# Fitting a minibinder to the helices of GrpE

How does a small protein grip a helical surface where greasy side chains sit beside charged ones? Covering leucines and valines shelters them from water, but covering a glutamate or arginine is costly unless it finds a partner. That is the puzzle posed by GrpE, a co-chaperone from Pseudomonadota.

Target sequence: MTMSSPHSIEDEAVATEATDVATLLSENASLKDRLLRALADAENARRQADRKAEDTRKFAVAELARELLPVIDNLQRVLEARKTAQSSENDALLEGVETTLRLFLQTLERFGVKKIVASGQRFDPSLHEALMEADDASHPPGMVTQVLEDGYMIHDRLLRPARVVVSKKQPPMDQGSIL

Starting minibinder, 67 residues: MASKSDRDNFYYDERRELFRLLLSALDNLQRISESSPGDEDGEGEDYLRRAEKAIRKLLKYFKKEDQ

The predicted pose of the binder on its target:
């Protein structure tokens, strides 16, 4: 018989024990891999939860701030209408409105809401919405010449773009002037 | 987990401050309207009424959420 002589009980016990050790080592490696993967998943979940919590705090007032923008717009129109009418009536009360508007904007700034600086800037479609183009020889083409409605950011997020007038691109005039 | 109470406290202070500013703005606009009773002023008085209306609309919204 080319098979070895019958195994002693000690030889079979050793072979069974060796197979059990190999099985346990394989299961240990599998459990270790699953543990390491679970730890990585937990760390990623923790980091994601931390980012979400920070965003919630940073943007807690964003919805309210967006609802307040029409109020700000209308207060500004009141001040502009009175200045345009060249009326001096209620100058003290209009100064009160102007002060309240300033405090309103300052309060919003404490929550990270800031007005977009648009006038005199190059048009930026990520911050501005062009409602019309105008001929304006005093500015290069593609510049914001007038702000029709103020835009606002909250931290690094756009609440509302600034609605603006942009200077036209004009082709060169070749007529009557040859050099 | 975040409770409703924790969120109400955070938003409550911010909403109170903005609410006070809205009331202050409304008071100033009403005083302008009372001391300048010229409805015939046209566009200027129209913007005044629009501002008051916008503020009152938002104040009603705050009251509904508080209930």

Every structure and outcome here comes from computational prediction, with nothing measured. Each step makes substitutions in the template, the best binder so far. Residues belong to the binder unless marked as the target's.

## The face of helices 2 and 3

Problem 1: Glu17 touches target Thr107 and Arg110, Ala25 and Leu29 meet target Leu75, and Leu58 lies against target Glu67 and Leu68. What does Glu17→Met + Ala25→Val + Leu29→Gly + Leu58→Lys do?

Solution: It ranks far worse, with no reliable binding geometry. A lost salt bridge, a helix-loosening glycine and a charge replacing leucine could all contribute.

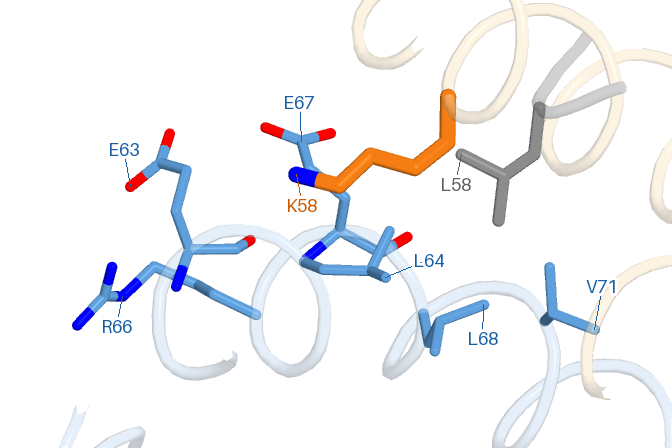
Leu58→Lys overlaid on the earlier pose near target Glu67 and Leu68, with the old side chain gray, the new orange and target residues blue. These views use one predicted model apiece and draw its polar contacts as dashes; a bond that most other predictions lack is treated as absent in the text.

Problem 2: In helix 2, Glu14 touches target Phe111, and Ile32 meets target Asn90, Leu93 and Leu94. How does Glu14→Asp + Ile32→Thr fare?

Solution: The ranking hardly moves, so the template stays. In a shifted pose, Asp14 keeps target Phe111 and Thr32 keeps target Leu93, which may suffice.

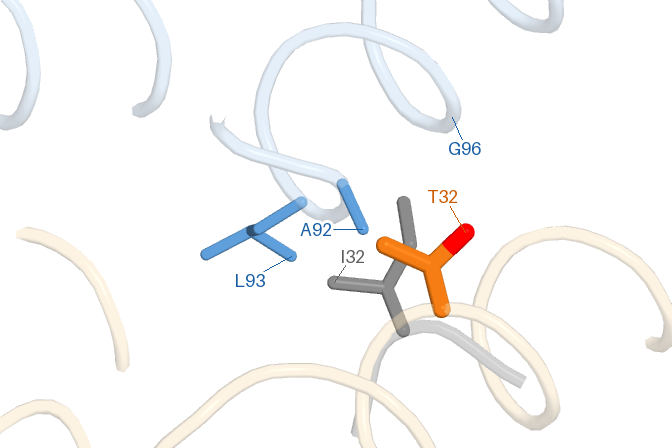
Ile32→Thr near target Leu93 and Gly96, with the old binder overlaid on the new pose.

Problem 3: Leu18 touches target Leu64, Leu68, Phe104 and Thr107, and Ile32 meets target Leu93. Gly44 in helix 3 grazes target Ala81, while Met1 has no steady partner. What about Met1→Pro + Leu18→Phe + Ile32→Leu + Gly44→Ile?

Solution: This ranks better and becomes the template. The pose shifts, with Phe18 against target Thr107, Leu108 and Phe111, Leu32 against target Leu93 and Gly96, and Ile44 against target Val78, Ala81 and Arg82. Pro1 stays free. Fuller nonpolar packing probably helps, though no substitution earns the credit alone.

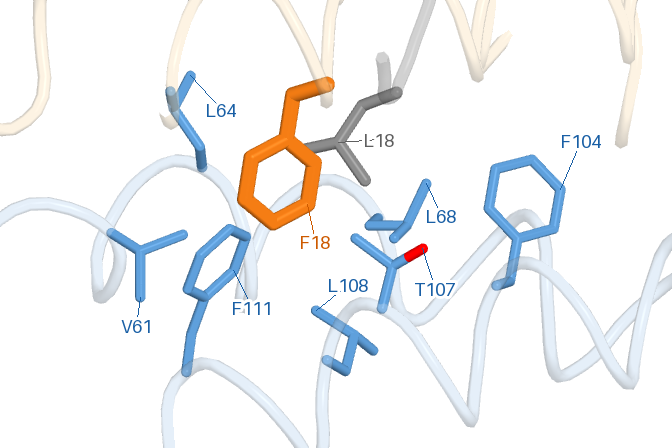
Leu18→Phe among target Thr107, Leu108 and Phe111.

Problem 4: Leu21 and Leu22 share target Phe104, Ala51 meets target Leu75, and Tyr61 brushes target Glu63. What follows from Leu21→Phe + Leu22→Lys + Ala51→Val + Tyr61→Gln?

Solution: Predicted affinity is far lower, and the binder's placement is uncertain. Lysine may be costly in this greasy patch, and the larger residues may crowd it.

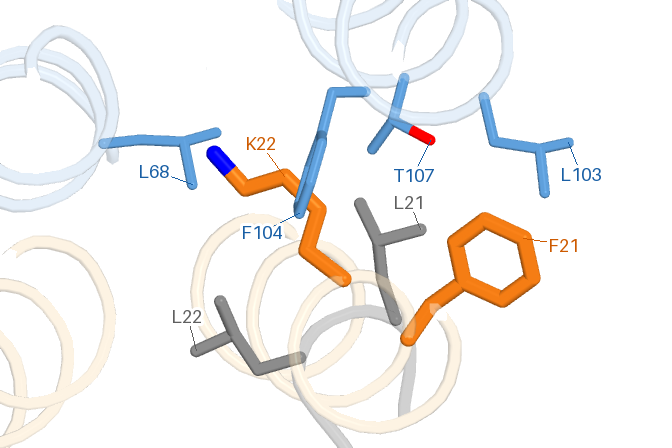
Leu21→Phe + Leu22→Lys overlaid on the earlier pose near target Leu68 and Phe104.

## Helix 3 and the periphery

Problem 5: Ala54 in helix 3 only just reaches target Pro70 and Val71. What does Ala54→Leu change?

Solution: Predicted affinity is higher, and Leu54 joins the template. It rests against both target residues, so the longer hydrocarbon chain likely fills space that alanine leaves open.

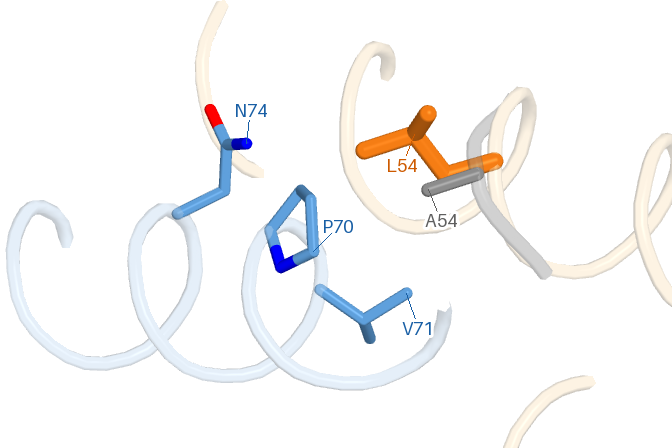
Ala54→Leu beside target Pro70, Val71 and Asn74.

Problem 6: Asp6 in helix 1 has no lasting target contact. Does Asp6→Ile matter?

Solution: It ranks about the same and is set aside. Ile6 finds no steady partner either, which probably explains the tie.

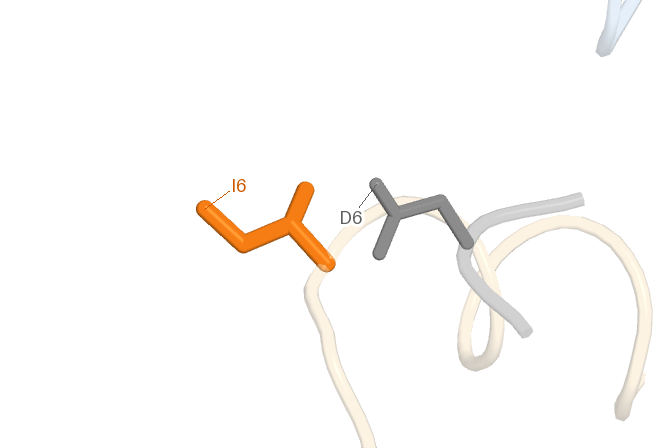
Asp6→Ile with the old binder overlaid on the new pose and no target residue near enough to draw.

Problem 7: Asp39, in the loop before helix 3, skims target Arg82. What happens with Asp39→Asn?

Solution: Predicted affinity is essentially unchanged, and the template stays. Asn39 makes no stable contact, suggesting that the original charge contributes little.

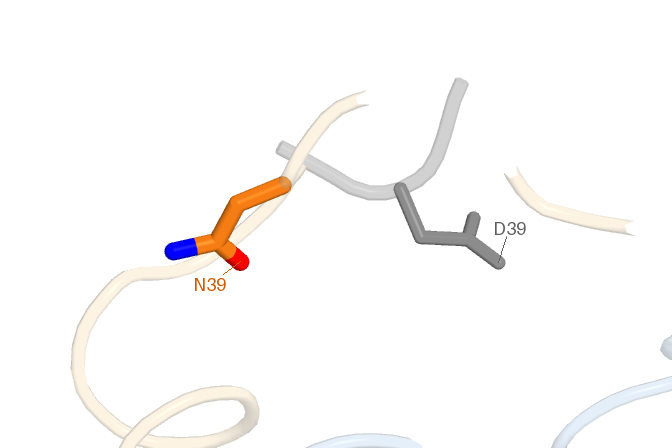
Asp39→Asn with the old binder overlaid on the new pose and no target residue in range.

## The central contacts and their flanks

Problem 8: Glu17 forms a salt bridge with target Arg110, Leu22 grazes target Leu68, and Phe62 covers target Leu64. How does Glu17→Gln + Leu22→Lys + Phe62→Ile compare?

Solution: It ranks far worse, without a dependable pose. Lys22 recurs from step 4 and is a suspect, but so are the lost charge pair and aromatic ring.

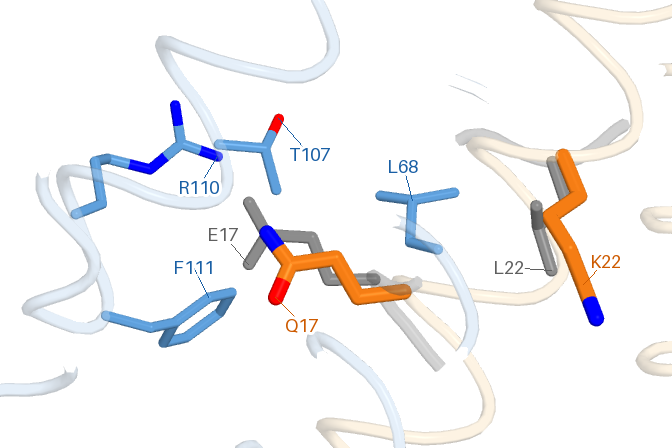
Glu17→Gln + Leu22→Lys overlaid on the earlier pose near target Leu68 and Arg110.

Problem 9: Leu32 meets target Leu93, Gly96 and Val97, and Ile44 meets target Ala81 and Arg82. Leu22 and loop residue Asp41 brush target Leu68 and Ala85, respectively. What of Leu22→Met + Leu32→Ser + Asp41→Ile + Ile44→Lys?

Solution: Predicted affinity is much lower, and no convincing complex emerges. Polar residues at 32 and 44 plausibly undo the packing at this end.

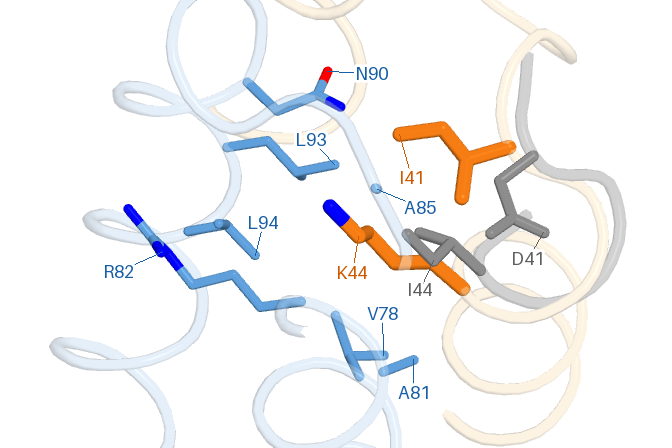
Asp41→Ile + Ile44→Lys near target Ala81, Arg82 and Ala85.

## The N-terminal segment and the main helices

Problem 10: Asp6 lacks a steady partner, while loop residue Phe10 lies against target Ala53 and Arg57. What does Asp6→Ile + Phe10→Leu do?

Solution: The pair ranks better and enters the template. Ile6 reaches target Glu63 and Leu64, Leu10 covers target Ala60 and Val61, and Tyr11 gains a hydrogen bond to target Glu54. Since Ile6 alone changes little in step 6, Leu10 may reseat this segment on nonpolar surface, bringing Ile6 within reach.

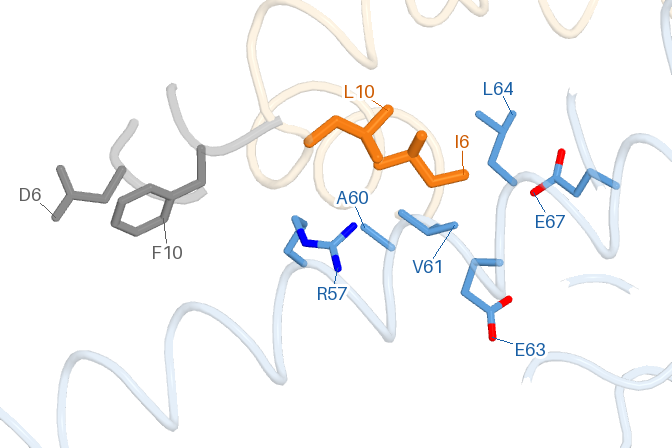
Asp6→Ile + Phe10→Leu near target Ala60, Val61 and Leu64, with the old binder overlaid on the new pose.

Problem 11: Leu10, Leu21, Leu32 and Ile44 touch patches around target Val61, Phe104, Leu93 and Ala81, respectively. How does Leu10→Ile + Leu21→Ala + Leu32→Met + Ile44→Phe fare?

Solution: The variant ranks far worse and cannot be placed reliably. Everything remains nonpolar, so shape probably matters: Ala21 may leave a hollow, and Phe44 may be too bulky.

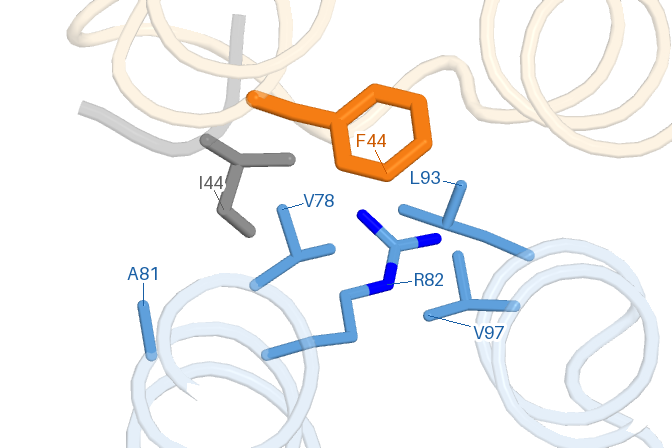
Ile44→Phe overlaid on the earlier pose near target Val78, Ala81 and Arg82.

Problem 12: Ala2 and Ser24 skim target Glu67 and Leu103, respectively. In helix 3, Leu48 touches target Val78 and Tyr61 hydrogen-bonds to target Glu67. What about Ala2→Lys + Ser24→Thr + Leu48→Lys + Tyr61→Ala?

Solution: Predicted affinity is far lower, with the pose unresolved. Placing a charge against valine and removing the tyrosine's hydrogen bond are both plausible costs.

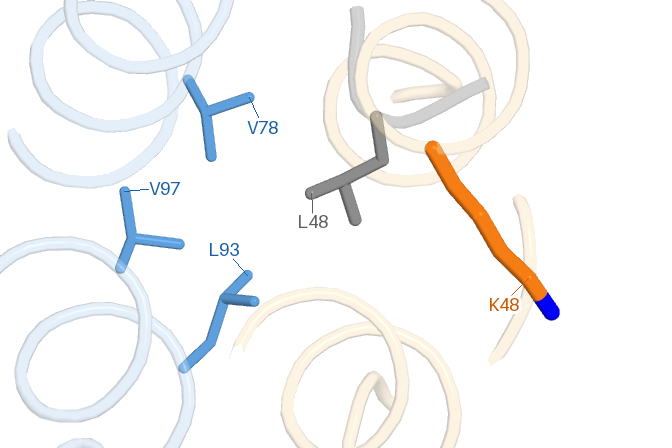
Leu48→Lys overlaid on the earlier pose near target Val78, Leu93 and Val97.

Problem 13: Glu14 now forms a salt bridge with target Arg57 and touches target Phe111, while Ala25 meets target Phe104. What comes of Glu14→Asp + Ala25→Ser?

Solution: It ranks far worse. Asp14 has no steady partner, Ser25 meets target Thr100, and several N-terminal contacts disappear. Asp14 is tolerated in step 2, so either its surroundings now make it costly or serine's hydroxyl suits this nonpolar patch poorly.

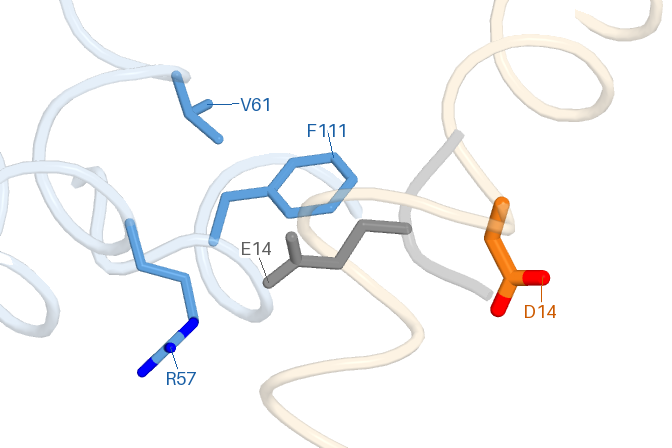
Glu14→Asp near target Arg57, Val61 and Phe111.

## Along the helices and adjoining loops

Problem 14: Leu32 touches target Leu93, Gly96 and Val97, and Leu48 touches target Val78. Does Leu32→Val + Leu48→Ile make a difference?

Solution: It ranks about level, leaving the template in place. Val32 loses target Val97 and Ile48 makes only glancing contact, but new packing by Leu29 and Ile44 may compensate.

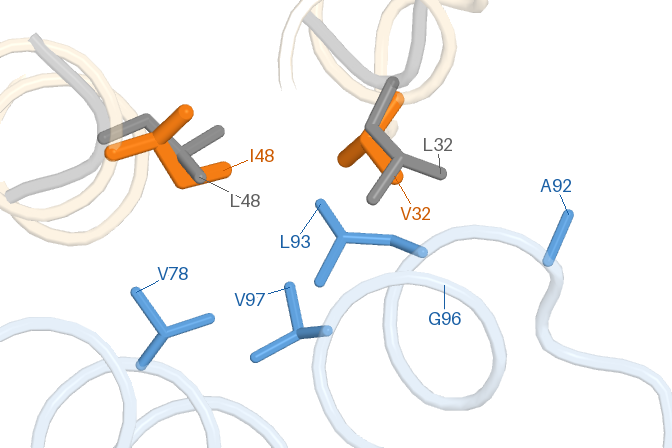
Leu32→Val + Leu48→Ile near target Val78, Leu93 and Val97.

Problem 15: Loop residue Pro37 grazes target Arg82. Along helix 3, Ala51, Leu54 and Leu58 sit against target Leu75, Val71 and Leu68, respectively. What does Pro37→Ser + Ala51→Trp + Leu54→Phe + Leu58→Ala bring?

Solution: A far worse ranking results, with no trustworthy pose. Large rings may wedge the helices apart, while Ala58 probably gives up useful packing.

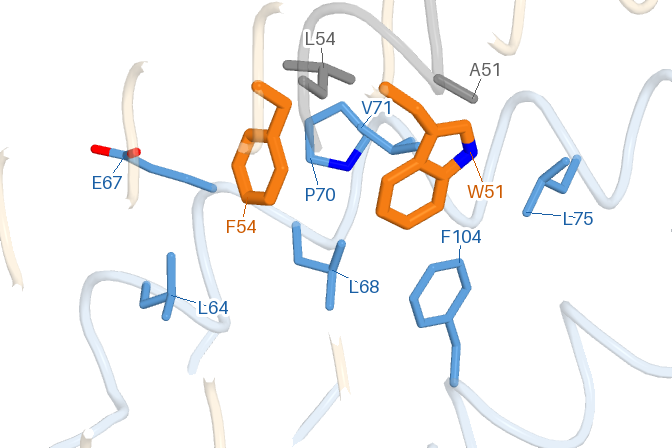
Ala51→Trp + Leu54→Phe overlaid on the earlier pose near target Pro70, Val71 and Leu75.

Problem 16: Tyr11 hydrogen-bonds to target Glu54, Glu14 pairs with target Arg57, and Asp27 in helix 2 has no steady partner. How does Tyr11→Ser + Glu14→Ala + Asp27→Glu compare?

Solution: Predicted affinity is higher, and all three substitutions are kept. Ser11 brushes target Arg57, Ala14 retains target Phe111, and Glu27 stays free. Ala2, Ser5 and Leu10 gain contacts with target Glu63, Phe59 and Leu64, respectively. Smaller side chains may let the N-terminal segment settle closer, and the lost salt bridge alone seems unlikely to explain step 13.

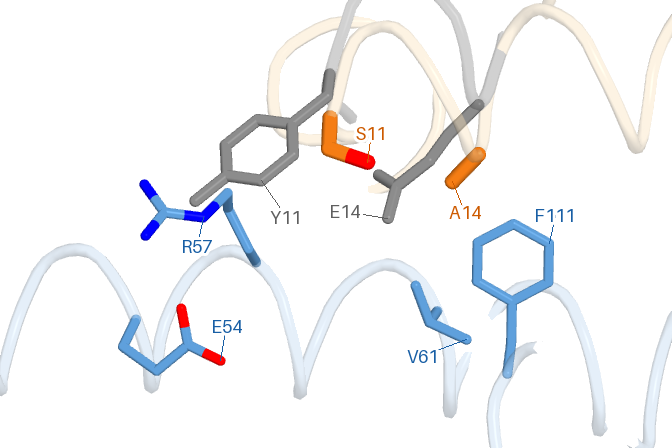
Tyr11→Ser + Glu14→Ala near target Glu54, Arg57 and Phe111.

## The whole interface

Step 16 gives the best design, which also carries the substitutions from steps 3, 5 and 10. It ranks far better than the start, with a confidently predicted interface.

Final sequence: PASKSIRDNLSYDARREFFRLLLSALENLQRLSESSPGDEDGEIEDYLRRAEKLIRKLLKYFKKEDQ

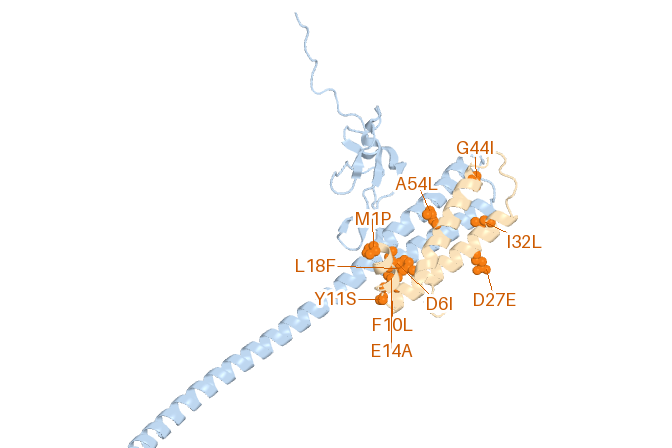
The final complex, with the target pale blue, the binder pale orange and side chains that differ from the start as orange spheres.

The predictions favor a long, closely fitted nonpolar face. On helix 2, Phe18, Leu21, Leu22 and small Ala25 cover the patch around target Phe104, while Leu29 and Leu32 reach target Leu75 and Leu93. On helix 3, aliphatic residues at 44, 48, 54, 55 and 58 surround small Ala51, and Leu54 is the one gain isolated by a single substitution. Near the N-terminus, the favored combination is aliphatic side chains at 6 and 10 with small ones at 11 and 14.

Polar partners remain alongside this face: Glu17 with target Arg110, Asn28 with target Thr100 and Tyr61 with target Glu67. Although the evidence comes from combined substitutions, the predictions favor avoiding lysine at 22, 44, 48 or 58, extra bulk at 25 or 51, and trimming the leucines at 21, 29 or 58.